The target is an ArsR family transcriptional regulator from Thermoprotei, possibly a single domain of it.

Target sequence: MMDEVREIFAKEHFSEKHKIMADILRVLCLTYGRLWLSELVGEVNAFRRTLGEFEELSFDKALKSIEELEKMGIVSSERRIRSSFISKSGIPDILVNLNNRSSVLTVVFSDEKYVRYIRLREKAFRELKK

Starting binder: MDKDAFELVKKYFELRRKYGKLSEEAVMRVAAAALLKLLNNGEEEEADEIADYAFDMMPELTREMLEN

Predicted starting complex, target first:
Amino acid sequence: MMDEVREIFAKEHFSEKHKIMADILRVLCLTYGRLWLSELVGEVNAFRRTLGEFEELSFDKALKSIEELEKMGIVSSERRIRSSFISKSGIPDILVNLNNRSSVLTVVFSDEKYVRYIRLREKAFRELKK
Amino acid sequence: MDKDAFELVKKYFELRRKYGKLSEEAVMRVAAAALLKLLNNGEEEEADEIADYAFDMMPELTREMLEN
């Protein structure tokens, strides 16, 4: 499992598919292993923007990447209805869960982009406290 | 070292939580190093315990950072 996760991060510079999968795993770690797919798209785009990347992830590409990560056993997904103030009957969505926390955390916690994001976030928090 | 890996992770998380001295990066590096060593040695159950501890403690560390 850890070797499969490492391969995703090793290939992200050569493959859009692997870049999207890596960014998904990064934001899942930021959200403690669980996130709605609709929120995940937004969190990936926010993560990218914070690091100076402007290429936006589409919902369709995120869904395909989640399906591939699920085939690998790295995540699980569940179709559910989530609450929405726009629709009283709720909105259909996909709840994504991180399955293999130890392998993913091992790779993500030492990942250069993730560490850089954490440094930027911690610096911003310190400025708010001044 | 292996049986002490989890205790070292706990020590770093506690130092950050109580005293705010260590960066989040420093805590992440200790956790990643412990996880890597345990997984490479095939000690998956202990690695899972550290990962679960990290995810249980990360929301608390973030909340305290926003308040401190």

All structures and outcomes here come from computation, not from experiment.

The first step makes four mutations in the binder: E25Q, A32D, L35K and A54L. Glu25 packs against the target's Val115 and forms a salt bridge with Arg119, while Leu35 rests on its Ser102, Leu105 and Thr106. Both alanines graze its Phe109. The variant is predicted to bind far more loosely than the starting design, which remains the incumbent, the best design so far. No reliable pose emerges. Placing charges beside the nonpolar Leu105 and Phe109 may be costly, though no single mutation can be blamed.

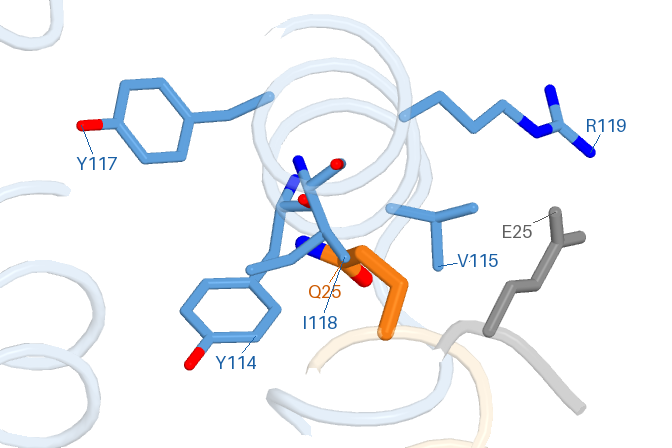
E25Q on the incumbent's pose near the target's Val115 and Arg119, with the old side chain gray, the new one orange and target residues blue. These views use one predicted model apiece and draw its polar contacts as dashes; a bond that most other predictions lack is treated as absent in the text.

L39Y replaces a leucine that lies against the target's Met2 and Ser102. Predicted binding is greatly diminished, and the model cannot place the binder with confidence. Tyrosine's rigid ring and hydroxyl may fit poorly where the smaller leucine sits.

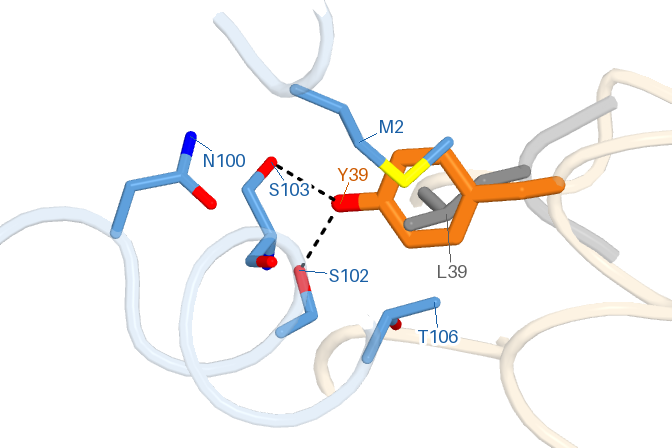
L39Y beside the target's Met2 and Ser102.

A51I enlarges an alanine in the binder's third helix that touches the target's Arg101 and Ser102. The computed call is strongly unfavorable, with no dependable pose. If a methyl group already reaches the target, a branched side chain probably holds the two surfaces apart.

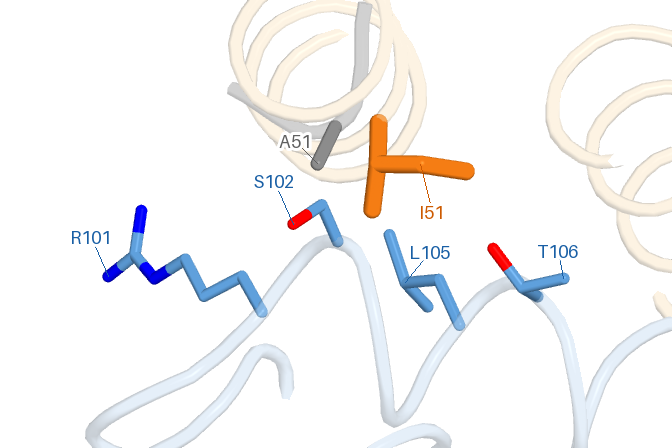
A51I on the incumbent's pose, by the target's Arg101 and Ser102.

The next step combines A51I with E25D, F55M and N68E. Besides Ala51 and the Glu25 salt bridge, this alters Phe55, which nestles among the target's Cys29, Tyr32, Gly33, Leu98, Arg101 and Leu105, and Asn68, which makes a backbone hydrogen bond with its Lys129. Binding is likely much looser in the model, and the pose is uncertain. Since A51I does as badly alone, little can be learned about its companions.

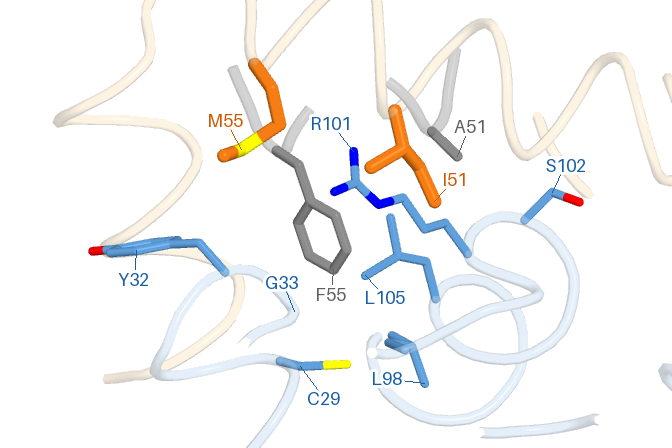
F55M and A51I on the incumbent's pose, near the target's Tyr32, Arg101 and Leu105.

T62A trims a threonine that only brushes the target's Tyr32 and Arg121. Predicted binding is preserved, and the incumbent stays. Alanine still grazes Tyr32, which suggests that the threonine contributes little in this pose.

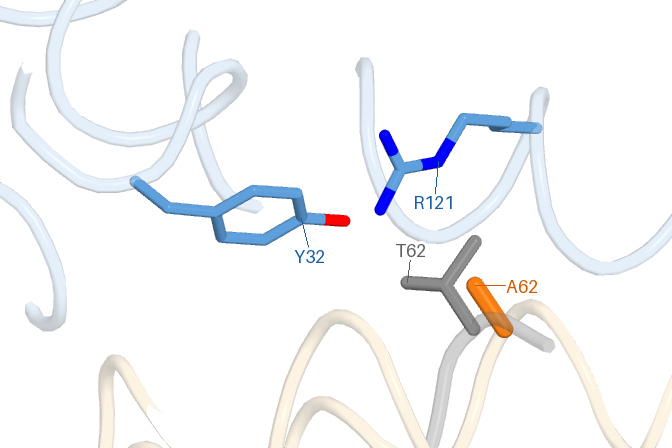
T62A with the target's Tyr32 and Arg121.

A51Y puts an aromatic ring in place of the methyl group facing the target's Arg101 and Ser102. The prediction is strongly unfavorable, and no convincing complex forms. Together with the isoleucine result, this points to a shortage of room.

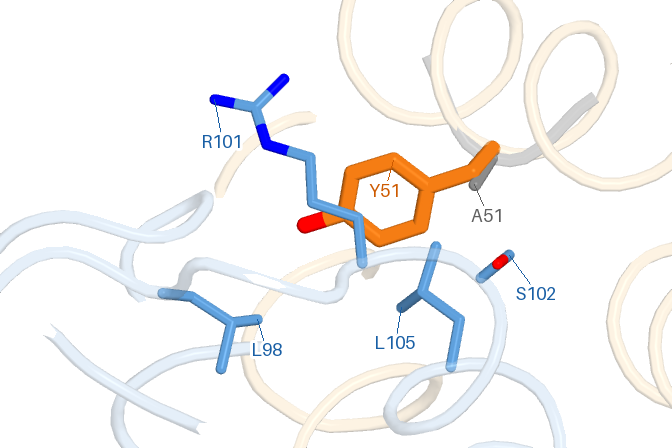
A51Y on the incumbent's pose, near the target's Arg101, Ser102 and Leu105.

M28A, L35M, F55W and M65I are tried together. Met28 covers the target's Phe109, Tyr114 and Ile118, Leu35 lies on its Ser102, Leu105 and Thr106, Phe55 occupies the site around its Tyr32 and Leu98, and Met65 meets its Glu122 and Phe125. This binder is predicted to be tighter and becomes the incumbent.

Trp55 keeps the phenylalanine's contacts and adds a hydrogen bond to the backbone of the target's Cys29, something an indole NH can offer and a phenyl ring cannot. Met35 also reaches Phe109, the only packing partner Ala28 retains. Ile65 trades its packing for a backbone hydrogen bond with Lys129, and the binder's Asp48 gains contacts with Arg101 and Ser102. Trp55 and Met35 are plausible contributors, but neither is tested alone.

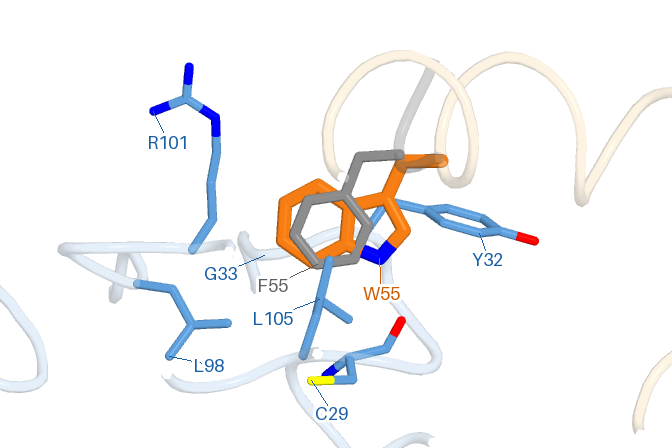
F55W among the target's Cys29, Tyr32, Gly33, Leu98, Arg101 and Leu105.

M35F, D48W, A51V and W55F all fall around the target's Arg101, Ser102 and Leu105. Met35 and Ala51 pack there, Asp48 hydrogen-bonds to Ser102, and Trp55 bonds to the Cys29 backbone. Modelled binding is sharply diminished, leaving no trustworthy pose. Lost hydrogen bonds and added bulk could both be responsible, and valine fits the pattern of crowding at position 51.

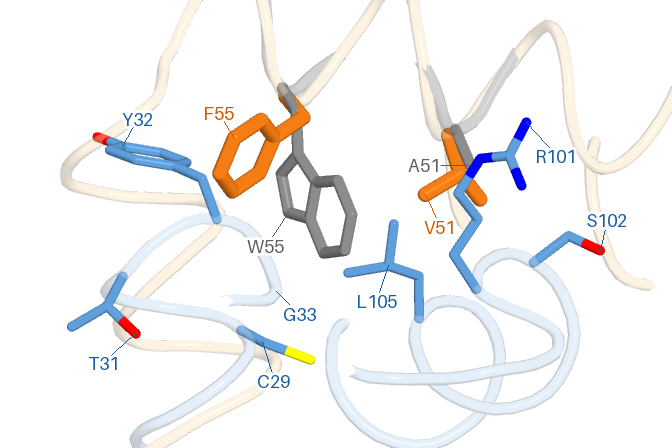
W55F and A51V on the incumbent's pose, near the target's Cys29, Arg101 and Ser102.

N41M changes a residue in the binder's second helix that has no lasting contact with the target. The computed verdict is strongly unfavorable, and the binder finds no settled position. The contacts do not explain this, although an effect on the binder's own fold is possible.

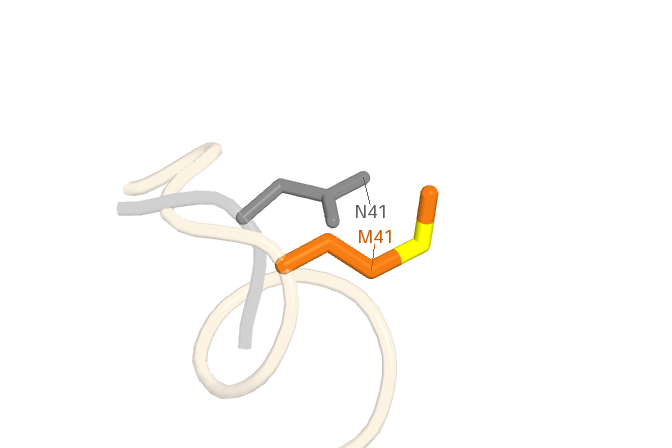
N41M, with no target residue close enough to draw.

E24H replaces a glutamate with mixed surroundings. It packs on the target's Ile118, forms a salt bridge with Arg121 and makes a backbone hydrogen bond with Glu122, but also sits near Glu122's like charge. Binding is likely tighter by prediction, and the mutation is carried forward.

His24 keeps the backbone bond and now packs against Glu122. The pose shifts: the binder's Asp48 gains a salt bridge with the target's Arg101 and Glu60 reaches its Arg121 and Phe125, while Arg16 loses its salt bridge with Glu122. Relief of the repulsion between glutamates may outweigh the lost pairings, though the shift complicates that reading.

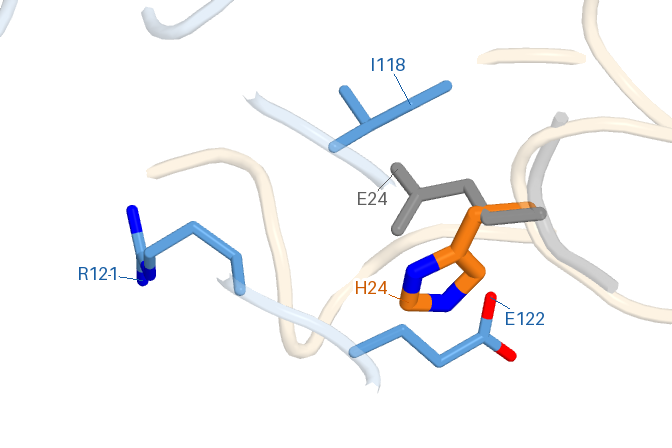
E24H with the target's Ile118, Arg121 and Glu122.

S23T adds a methyl group to the neighboring loop serine, which just skims the target's Glu122. Predicted binding is enhanced, giving a new incumbent. Thr23 packs against Glu122, and as the pose moves again His24 gains another hydrogen bond to it. The binder's Ala32 settles onto the target's Phe109, while Glu60 loses its recent contacts and Leu39 leaves Ser102. A closer fit around Glu122 is the likely benefit.

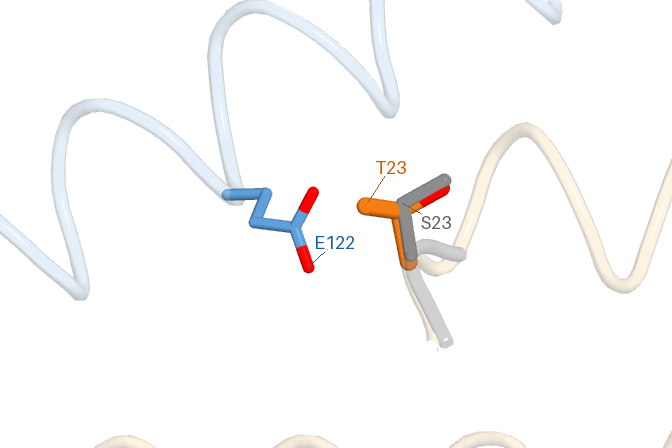
S23T beside the target's Glu122.

The next step brings F13I, N40D, E44K and E46L. Phe13 and Glu46 have no persistent target contact, Asn40 brushes the target's Met2, and Glu44 hydrogen-bonds to its Asn100. The computed call is favorable, and all four are kept. Lys44 only grazes Asn100 and Ser102, the other three interact as little as before, and the binder's Leu39 returns to Ser102. These small changes do not clearly account for the gain or single out a mutation.

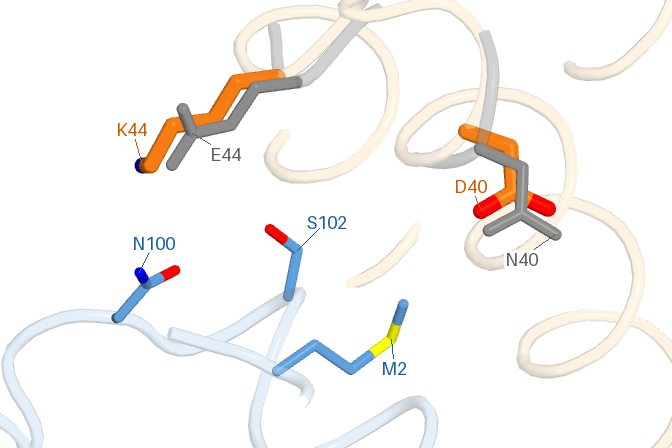
E44K and N40D near the target's Met2, Asn100 and Ser102.

A31L, L36F, D48N and L66I each alter a contact residue. Ala31 touches the target's Phe109, Leu36 its Met2 and Thr106, and Leu66 its Phe125, while Asp48 pairs with Arg101 and hydrogen-bonds to Ser102. The variant is expected to bind far more loosely than the incumbent, and its placement is unresolved. Crowding at positions 31 and 36 and the loss of charge at 48 are all candidate causes.

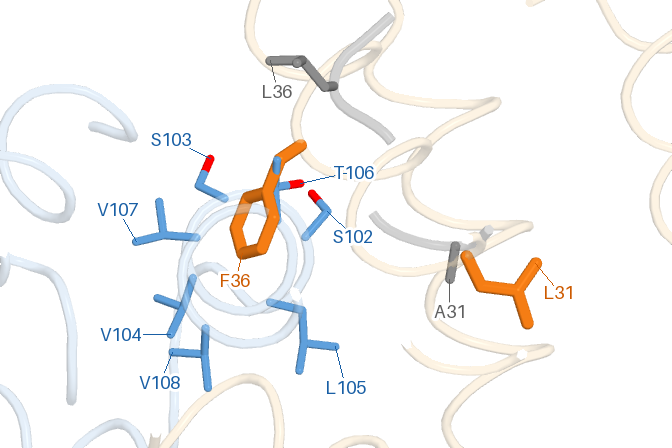
L36F and A31L on the incumbent's pose, near the target's Leu105 and Thr106.

D48Q changes only the aspartate that engages the target's Arg101 and Ser102. Predicted binding is greatly diminished, with no reliable pose. Glutamine is longer and cannot form the salt bridge. Asparagine and tryptophan in the earlier combinations are also uncharged, consistent with a need for the carboxylate.

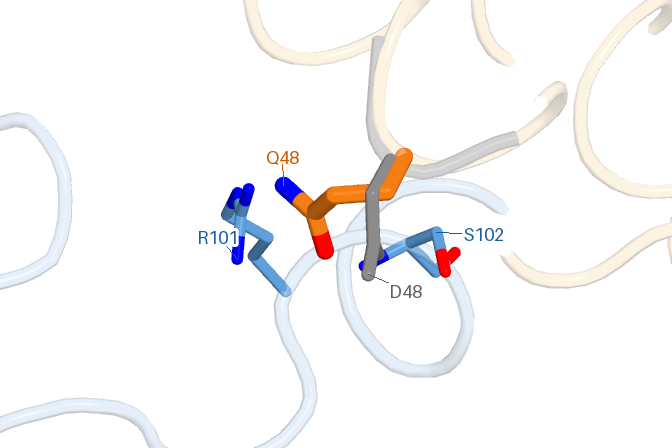
D48Q on the incumbent's pose, with the target's Arg101 and Ser102.

D4E lengthens an acidic residue in the binder's first helix that makes no sustained contact with the target. The prediction is neutral, so the incumbent stands. Glu4 likewise stays clear of the interface and keeps the same charge.

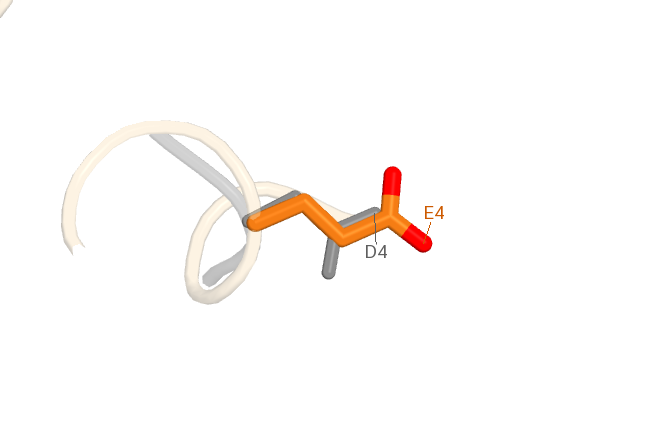
D4E, with no target residue within drawing range.

L15D puts a charge in place of another first-helix residue with no regular target contact. Modelled binding is likely on par with the incumbent's, and the mutation is not kept. Asp15 gains no partner on the target, which probably explains why so large a chemical change matters so little.

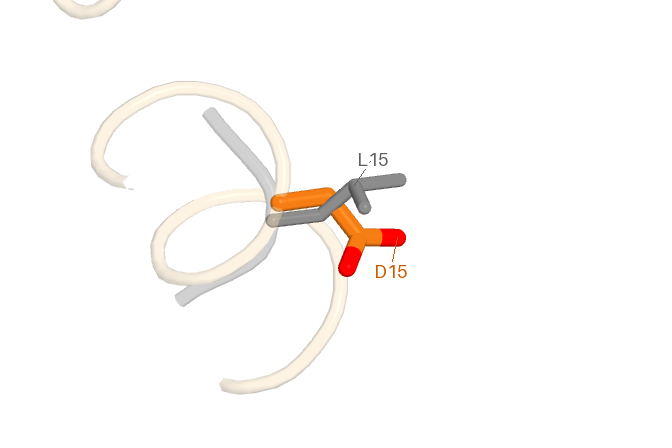
L15D, with no target residue near enough to show.

A47S adds a hydroxyl to an alanine that lightly touches the target's Ser102. Computed binding is strongly diminished. Ser47 makes the same faint contact, but the binder's Asp52 no longer packs against the target's Arg101. The hydroxyl may disturb the helix carrying Asp48 and Asp52, though the visible change seems small for such a drop.

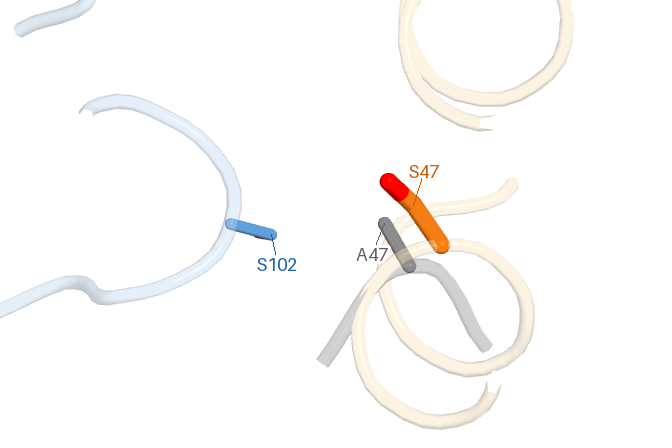
A47S beside the target's Ser102.

R29I replaces an arginine that sits near the like charge of the target's Arg119. The predicted effect is strongly unfavorable, and no dependable pose remains. Removing a repulsion would ordinarily help, so the contacts offer no explanation. A stiff, branched isoleucine may simply suit this helical position poorly.

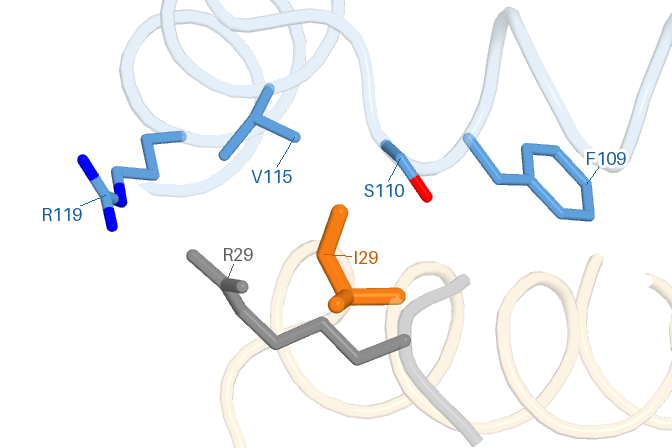
R29I on the incumbent's pose, near the target's Phe109, Val115 and Arg119.

M35A, L39A, T62V and I65P come together. Met35 spans the target's Ser102, Leu105, Thr106 and Phe109, and Leu39 meets its Met2 and Ser102. Thr62 now lies on its Phe125, and Ile65 on its Glu122, Phe125 and Arg126. Binding is predicted to be far looser, with no credible complex. The alanines remove nonpolar surface and proline can break a helix, but their effects cannot be separated.

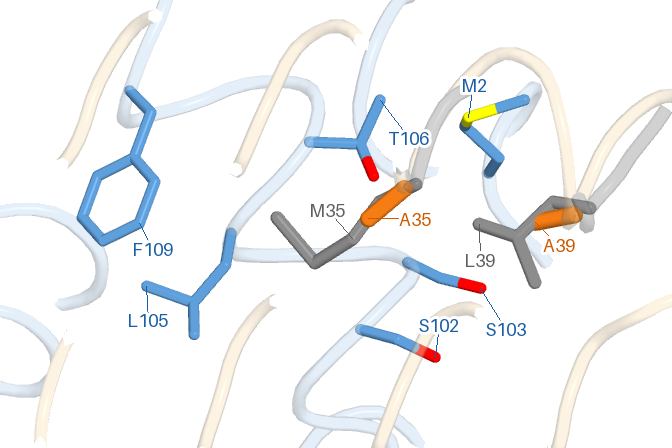
M35A and L39A on the incumbent's pose, near the target's Met2, Ser102, Leu105 and Phe109.

The best design overall carries F13I, S23T, E24H, M28A, L35M, N40D, E44K, E46L, F55W and M65I. It is predicted to bind far better than the starting design, with a confidently modelled interface.

Final binder: MDKDAFELVKKYIELRRKYGKLTHEAVARVAAAAMLKLLDNGEKELADEIADYAWDMMPELTREILEN

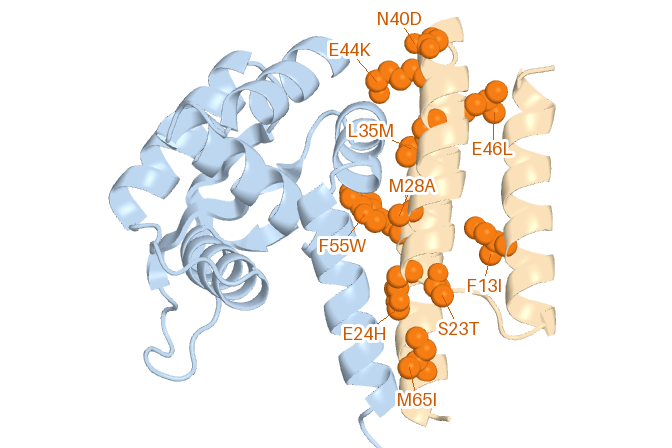
The final complex, with the target pale blue, the binder pale orange and side chains that differ from the start as orange spheres.

The predictions favor a binder that lays nonpolar side chains from its second and third helices along the target. Met35 covers the target's Leu105, Thr106 and Phe109, with small alanines at 28, 31 and 54 around Phe109. Leu36 and Leu39 meet the target's Met2, and Thr62, Ile65 and Leu66 gather on its Phe125. Position 55 appears to suit a large aromatic residue that can also donate a hydrogen bond to the target's Cys29 backbone, although the evidence comes from combined mutations.

Among polar contacts, the favored design has aspartates at 48 and 52 for the target's Arg101, Glu25 for its Arg119, and threonine and histidine at 23 and 24 against its Glu122. The predictions argue against enlarging Ala51, removing the charge at 48 or placing an acid next to Glu122, and against tyrosine at 39 or serine at 47. Positions 4 and 15 tolerate the changes tried, but the predicted losses with N41M and R29I show that a residue with no helpful target contact is not necessarily free to change.